Scientist: The binder covers a helical face and the neighbouring strand edge of its target, a Roadblock/LAMTOR2 domain-containing protein.

The target sequence is: MAEELKRSIQEVMKATPGVRGVVIGDRDGVPILRVHDETVPETAFRPGFLSSVGFATDQASKLGHGKARHIISIHERHQMIHFQMDPLILTVIADADANTGILLSLDKELSDVMEAVRIAVQ

The starting 91-residue minibinder is: NVNISEKLLKRIDSLGFPRDELIELIRIMAKMVKLFIDEPGAVFLLGVRKRNIQGKLAVEVTLSFLKKKTGRVTESRVIAIIGPWSPEDAN

Colleague: Binder helix 2 lies along that largely nonpolar face, from target F49 to L63, while binder strand 3 pairs with the edge. All structures and outcomes here are computed, not measured. Each round edits the best design so far, the parent.

Scientist: Binder L25 rests against target A56, Q59 and A60. Is L25E likely to make the binder stickier?

Colleague: No, it is predicted to be far less sticky. No reliable placement emerges, probably because burying a charge against alanines is costly.

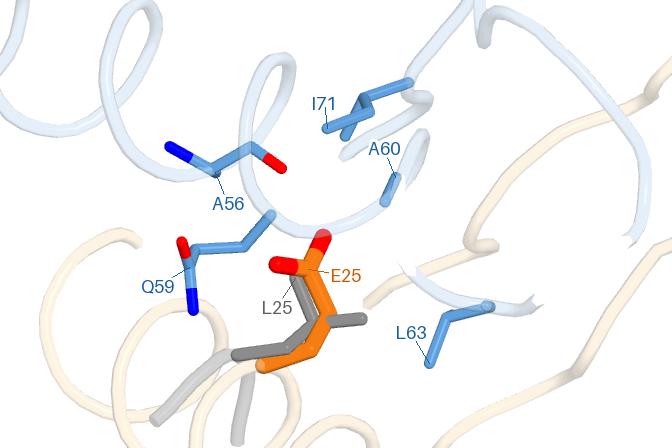
L25E beside target A56, Q59, A60, L63 and I71, with the old side chain gray, the new orange and target residues blue. Dashes in these pictures mark polar contacts in a single prediction; the text goes by what most predictions agree on, which may be fewer bonds.

Scientist: Binder N3, in a loop, has no stable contact. How should N3F rank against the parent?

Colleague: About level in predicted binding, so it is not kept. The ring finds no lasting partner either.

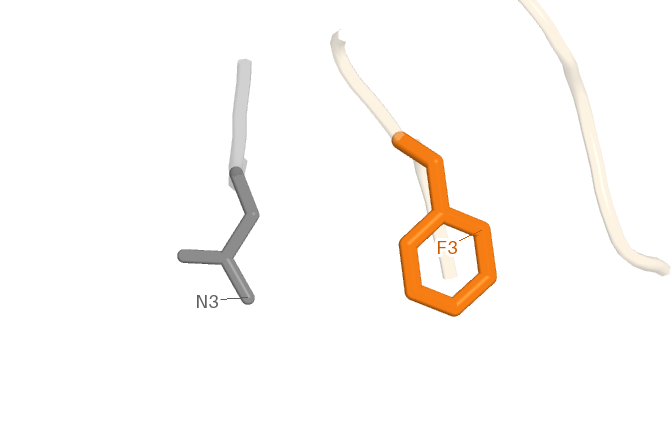
N3F, with the old binder overlaid on the new pose and no target residue nearby.

Scientist: Binder L25 covers those alanines, M32 touches target F49 and S52, and binder I79 pairs backbones with target I74. Does L25N+M32F+I79E strengthen or weaken the complex?

Colleague: It greatly weakens the modelled complex, leaving no trustworthy pose. Another polar residue at 25 is a plausible cause, though the edits are not separated.

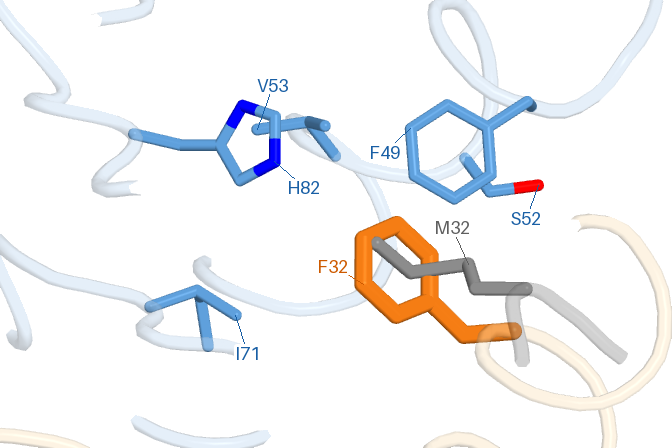
M32F with target F49, S52, V53, I71 and H82.

Scientist: Binder E24, on helix 2, leans on target Q59. Is E24D likely to be stickier?

Colleague: No, predicted binding is essentially unchanged. The shorter acid still reaches Q59, although binder E21 and L25 lose contacts with it.

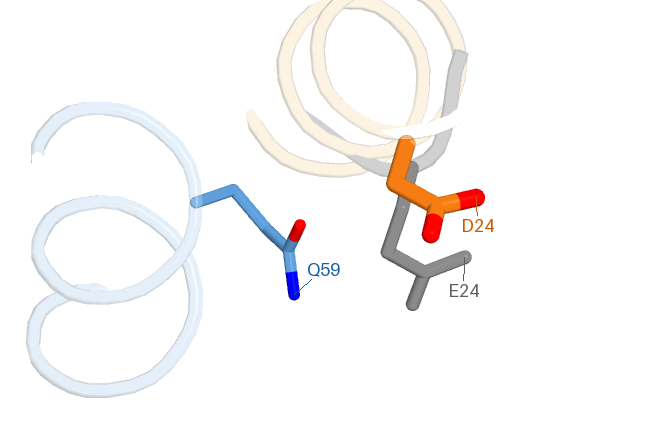
E24D with target Q59.

Scientist: Binder loop residue P18 touches target L63, E24 meets target Q59, and L57 on binder strand 2 meets target H65. Where does P18L+E24A+L57S rank?

Colleague: Far below the parent in predicted binding. L18 adds a backbone hydrogen bond to target L63 and A24 still touches Q59, but S57 leaves H65. Losing that nonpolar cover may outweigh the gains, though any of the edits could contribute.

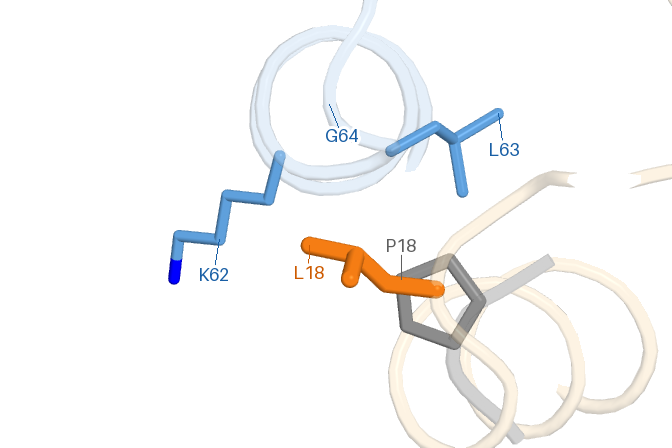
P18L with target K62, L63 and G64.

Scientist: Binder I28 contacts target S52, F55 and A56, while E24 and L57 have the partners just described. Does E24S+I28L+L57A strengthen or weaken the complex?

Colleague: It is predicted to weaken it. S24 only grazes target Q59, L28 loses S52, and A57 loses H65. Shortening L57 is shared with the previous round, which suggests, without proving, that its bulk matters.

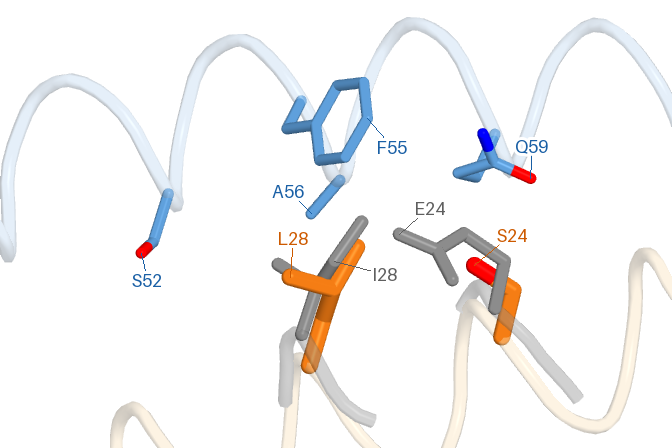
I28L and E24S with target S52, F55, A56 and Q59.

Scientist: Binder L22 grazes target L63, E24 meets target Q59, and binder I81 contacts target I72 and I74, pairing backbones with I72. Is L22K+E24D+I81L likely to be stickier?

Colleague: No, the prediction is far less sticky, with no dependable pose. E24D alone is tolerated, so suspicion falls on a charge near target L63 or altered strand packing.

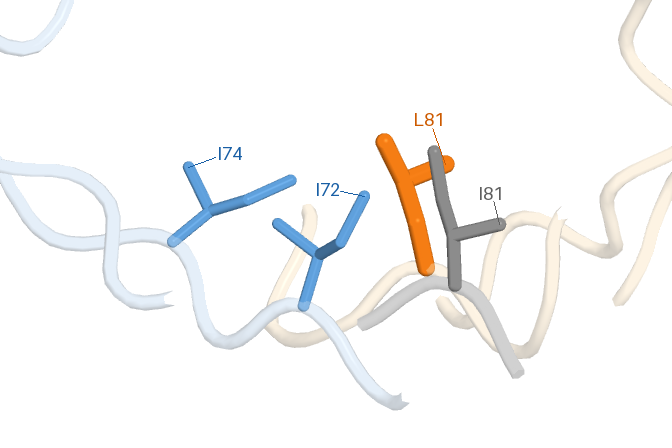
I81L with target I72 and I74.

Scientist: Binder N3, R27 on helix 2 and K56 on strand 2 all lack stable contacts. How does N3F+R27K+K56M rank?

Colleague: Far above the parent in predicted binding, and it becomes the new parent. M56 lies against target R69, and the pose shifts, bringing binder V33 to target H75 and adding hydrogen bonds to target Q59 and T43. Replacing lysine near arginine may relieve repulsion, but K56M is never tested alone.

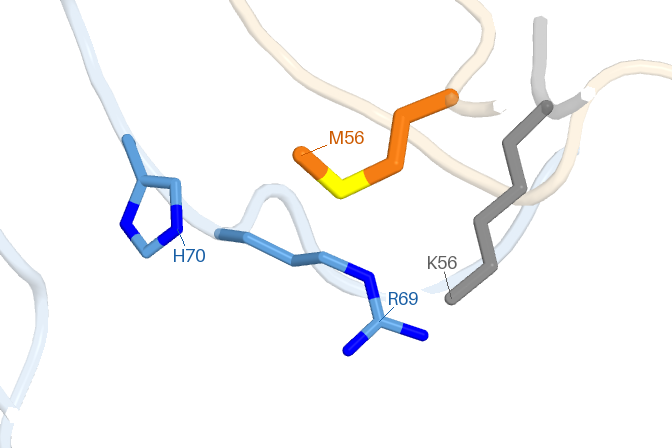
K56M with target R69 and H70, the old binder overlaid on the new pose.

Scientist: Binder F17 touches target L63 and H65. Binder E21 hydrogen-bonds to target Q59 and meets K62, and binder V78 skims the strand edge. Does F17Y+E21R+V78E strengthen or weaken the complex?

Colleague: It sharply weakens the predicted complex. The new residues hydrogen-bond to target H65, K62 and H75 respectively, but the pose moves, parting binder P18 from target L63 and binder L25 from target A56. Polar bonds may not repay disturbed packing, and arginine beside K62 may be repelled.

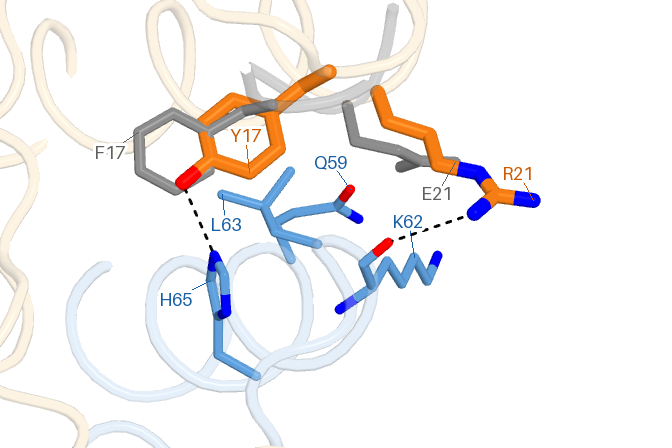
E21R and F17Y with target Q59, K62, L63 and H65.

Scientist: Binder K34, on helix 2, has no lasting target contact. Is K34P likely to be stickier?

Colleague: No, it is expected to be far less sticky. Proline makes no steady contact either, but the pose shifts and binder F36 loses target P41 and T43. Lacking a backbone NH, proline probably distorts the helix.

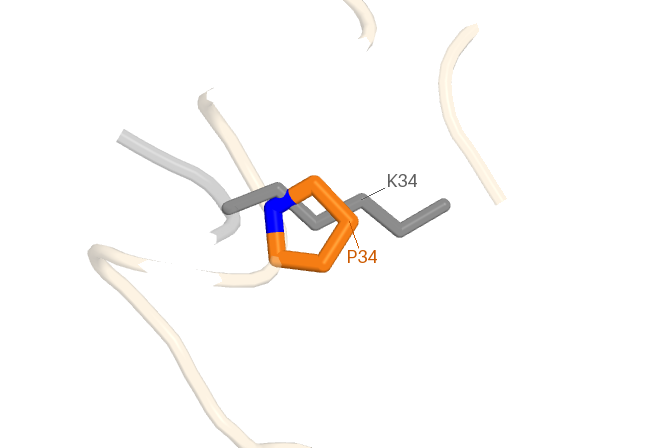
K34P, with no target residue close enough to draw.

Scientist: Binder F65, on strand 2, also lacks a steady target partner. Where does F65H rank?

Colleague: Far below the parent in modelled binding. The histidine stays off the target, while the binder shifts and loses polar links to target T43, H75 and E76. The phenylalanine may support the binder's own fold.

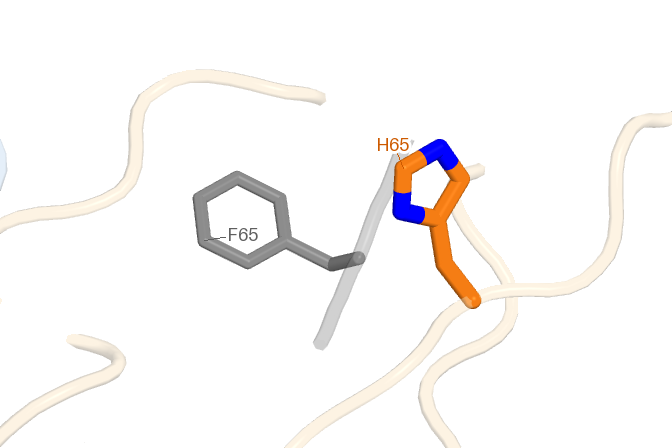
F65H, with no target residue nearby.

Scientist: Binder L46, on strand 1, makes no stable contact. Does L46E strengthen or weaken the complex?

Colleague: It strengthens the predicted complex and is carried forward. E46 has no steady target partner, but binder D38 now touches target T43, and binder Q54 reaches target L104. The contacts do not explain how the edit causes this.

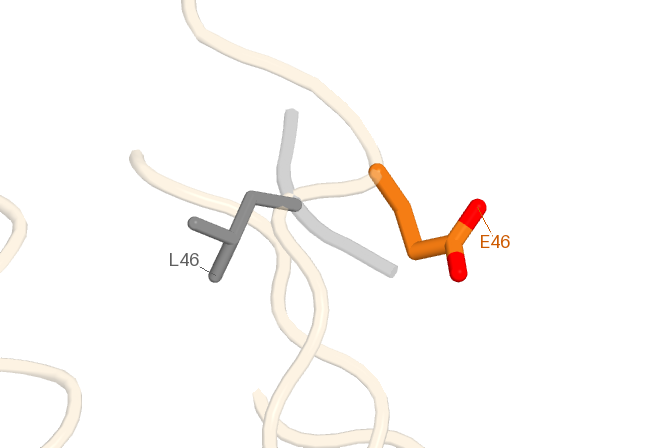
L46E, with no target residue nearby.

Scientist: Binder loop residue D38 touches target T43 and forms a salt bridge with R46. Is D38N likely to be stickier?

Colleague: No, computed binding is about the same, so the parent stays. N38 keeps T43 but loses the bridge, suggesting that this charge pair adds little.

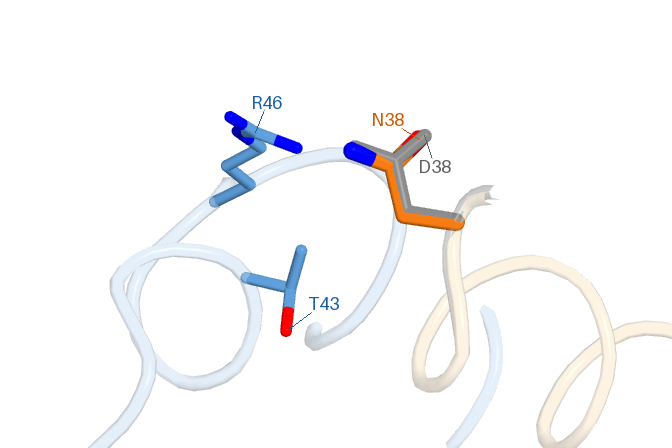
D38N with target T43 and R46.

Scientist: Binder L35 touches target F49, binder F36 nestles among target P41, A44, F49, H75 and M80, and binder P84 grazes target R69. How does L35N+F36M+P84D rank?

Colleague: Level with the parent in predicted binding. N35 still meets F49, M36 fills much the same pocket, and D84 forms a salt bridge with R69. Methionine seems a workable nonpolar substitute, though gains and losses could cancel.

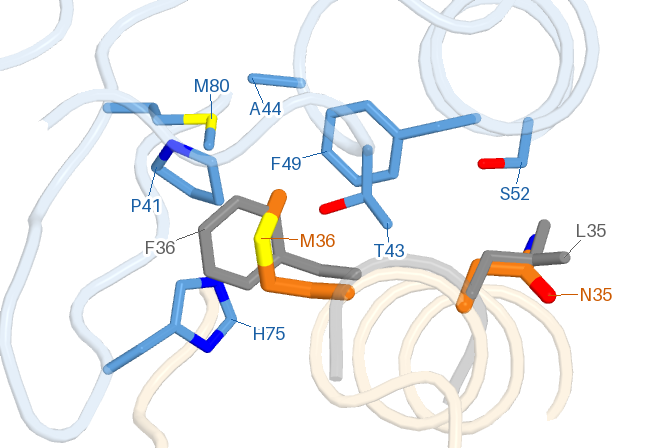
F36M and L35N with target P41, T43, A44, F49, S52, H75 and M80.

Scientist: Binder M32 lies against target S52 and V53, while binder V78 and P84 skim the strand edge. Does M32N+V78L+P84A strengthen or weaken the complex?

Colleague: Neither, as modelled. N32 touches target F49 and hydrogen-bonds to S52, L78 meets target S73, and A84 has no steady partner. The serine hydroxyl may make a polar residue acceptable at 32.

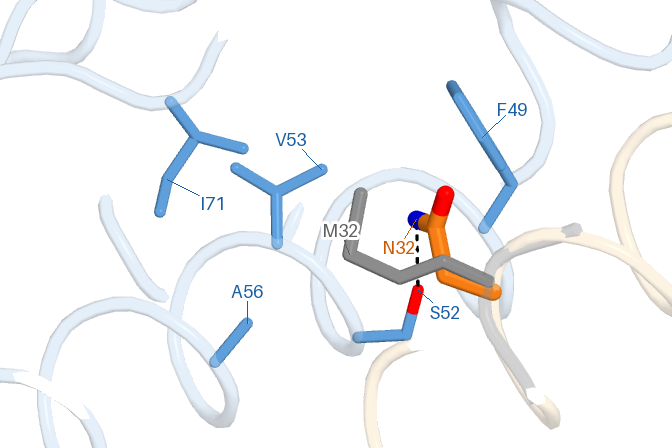
M32N with target F49, S52, V53, A56 and I71.

Scientist: Binder I81 now pairs backbones with target R69 and H70 and rests on H70 and I72. Is I81V likely to be stickier?

Colleague: No, expected binding is about unchanged. Valine loses I72 but keeps H70 and the backbone bonds, probably because its branched shape also suits a strand.

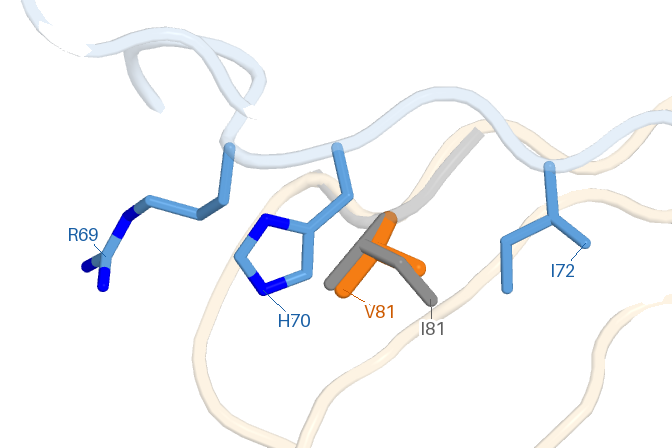
I81V with target R69, H70 and I72.

Scientist: Binder I28 touches target F55, A56 and Q59. Binder R72 forms a salt bridge with target E76, and binder R77 pairs backbones with target I74. Where does I28N+R72F+R77Q rank?

Colleague: Level with the parent in predicted binding. N28 retains only A56 and F72 loses the bridge, while Q77 keeps the pairing, which needs no particular side chain. The lost contacts may be dispensable, or offset by binder M32 reaching target I71.

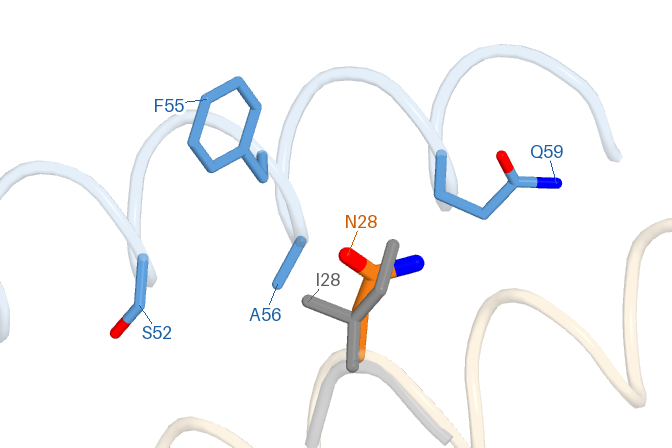
I28N with target S52, F55, A56 and Q59.

Scientist: Which design is best overall?

Colleague: The one carrying N3F+R27K+L46E+K56M, with a confident modelled interface and far better predicted binding than the start.

Its sequence is: NVFISEKLLKRIDSLGFPRDELIELIKIMAKMVKLFIDEPGAVFLEGVRKRNIQGMLAVEVTLSFLKKKTGRVTESRVIAIIGPWSPEDAN

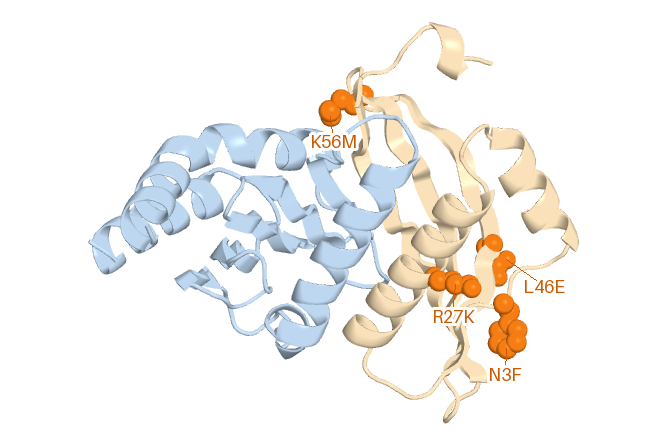
The final complex, with the target pale blue, the binder pale orange and side chains that differ from the start as orange spheres.

Scientist: What does this target want from a binder?

Colleague: The predictions favor nonpolar cover for its helical face: binder L25 against target A56 and A60, and binder F17, P18, L57 and I82 around target L63 and H65. Binder position 36 offers a large nonpolar side chain, phenylalanine or apparently methionine, to the pocket by target F49 and M80. Binder E21 supplies hydrogen bonds to target Q59.

Along the strand edge, binder positions 77, 79 and 81 provide backbone pairing, with isoleucine or valine suiting 81. An uncharged residue near target R69 may help, although M56's contact does not persist in the final model. Binder positions 24, 28, 32 and 35 accept polar residues in some combinations, and the salt bridges from D38 and R72 appear optional.

The predictions argue against charge at binder position 25, proline within helix 2 and histidine in place of F65. Less certainly, they also disfavor charge at 22 and shortening L57.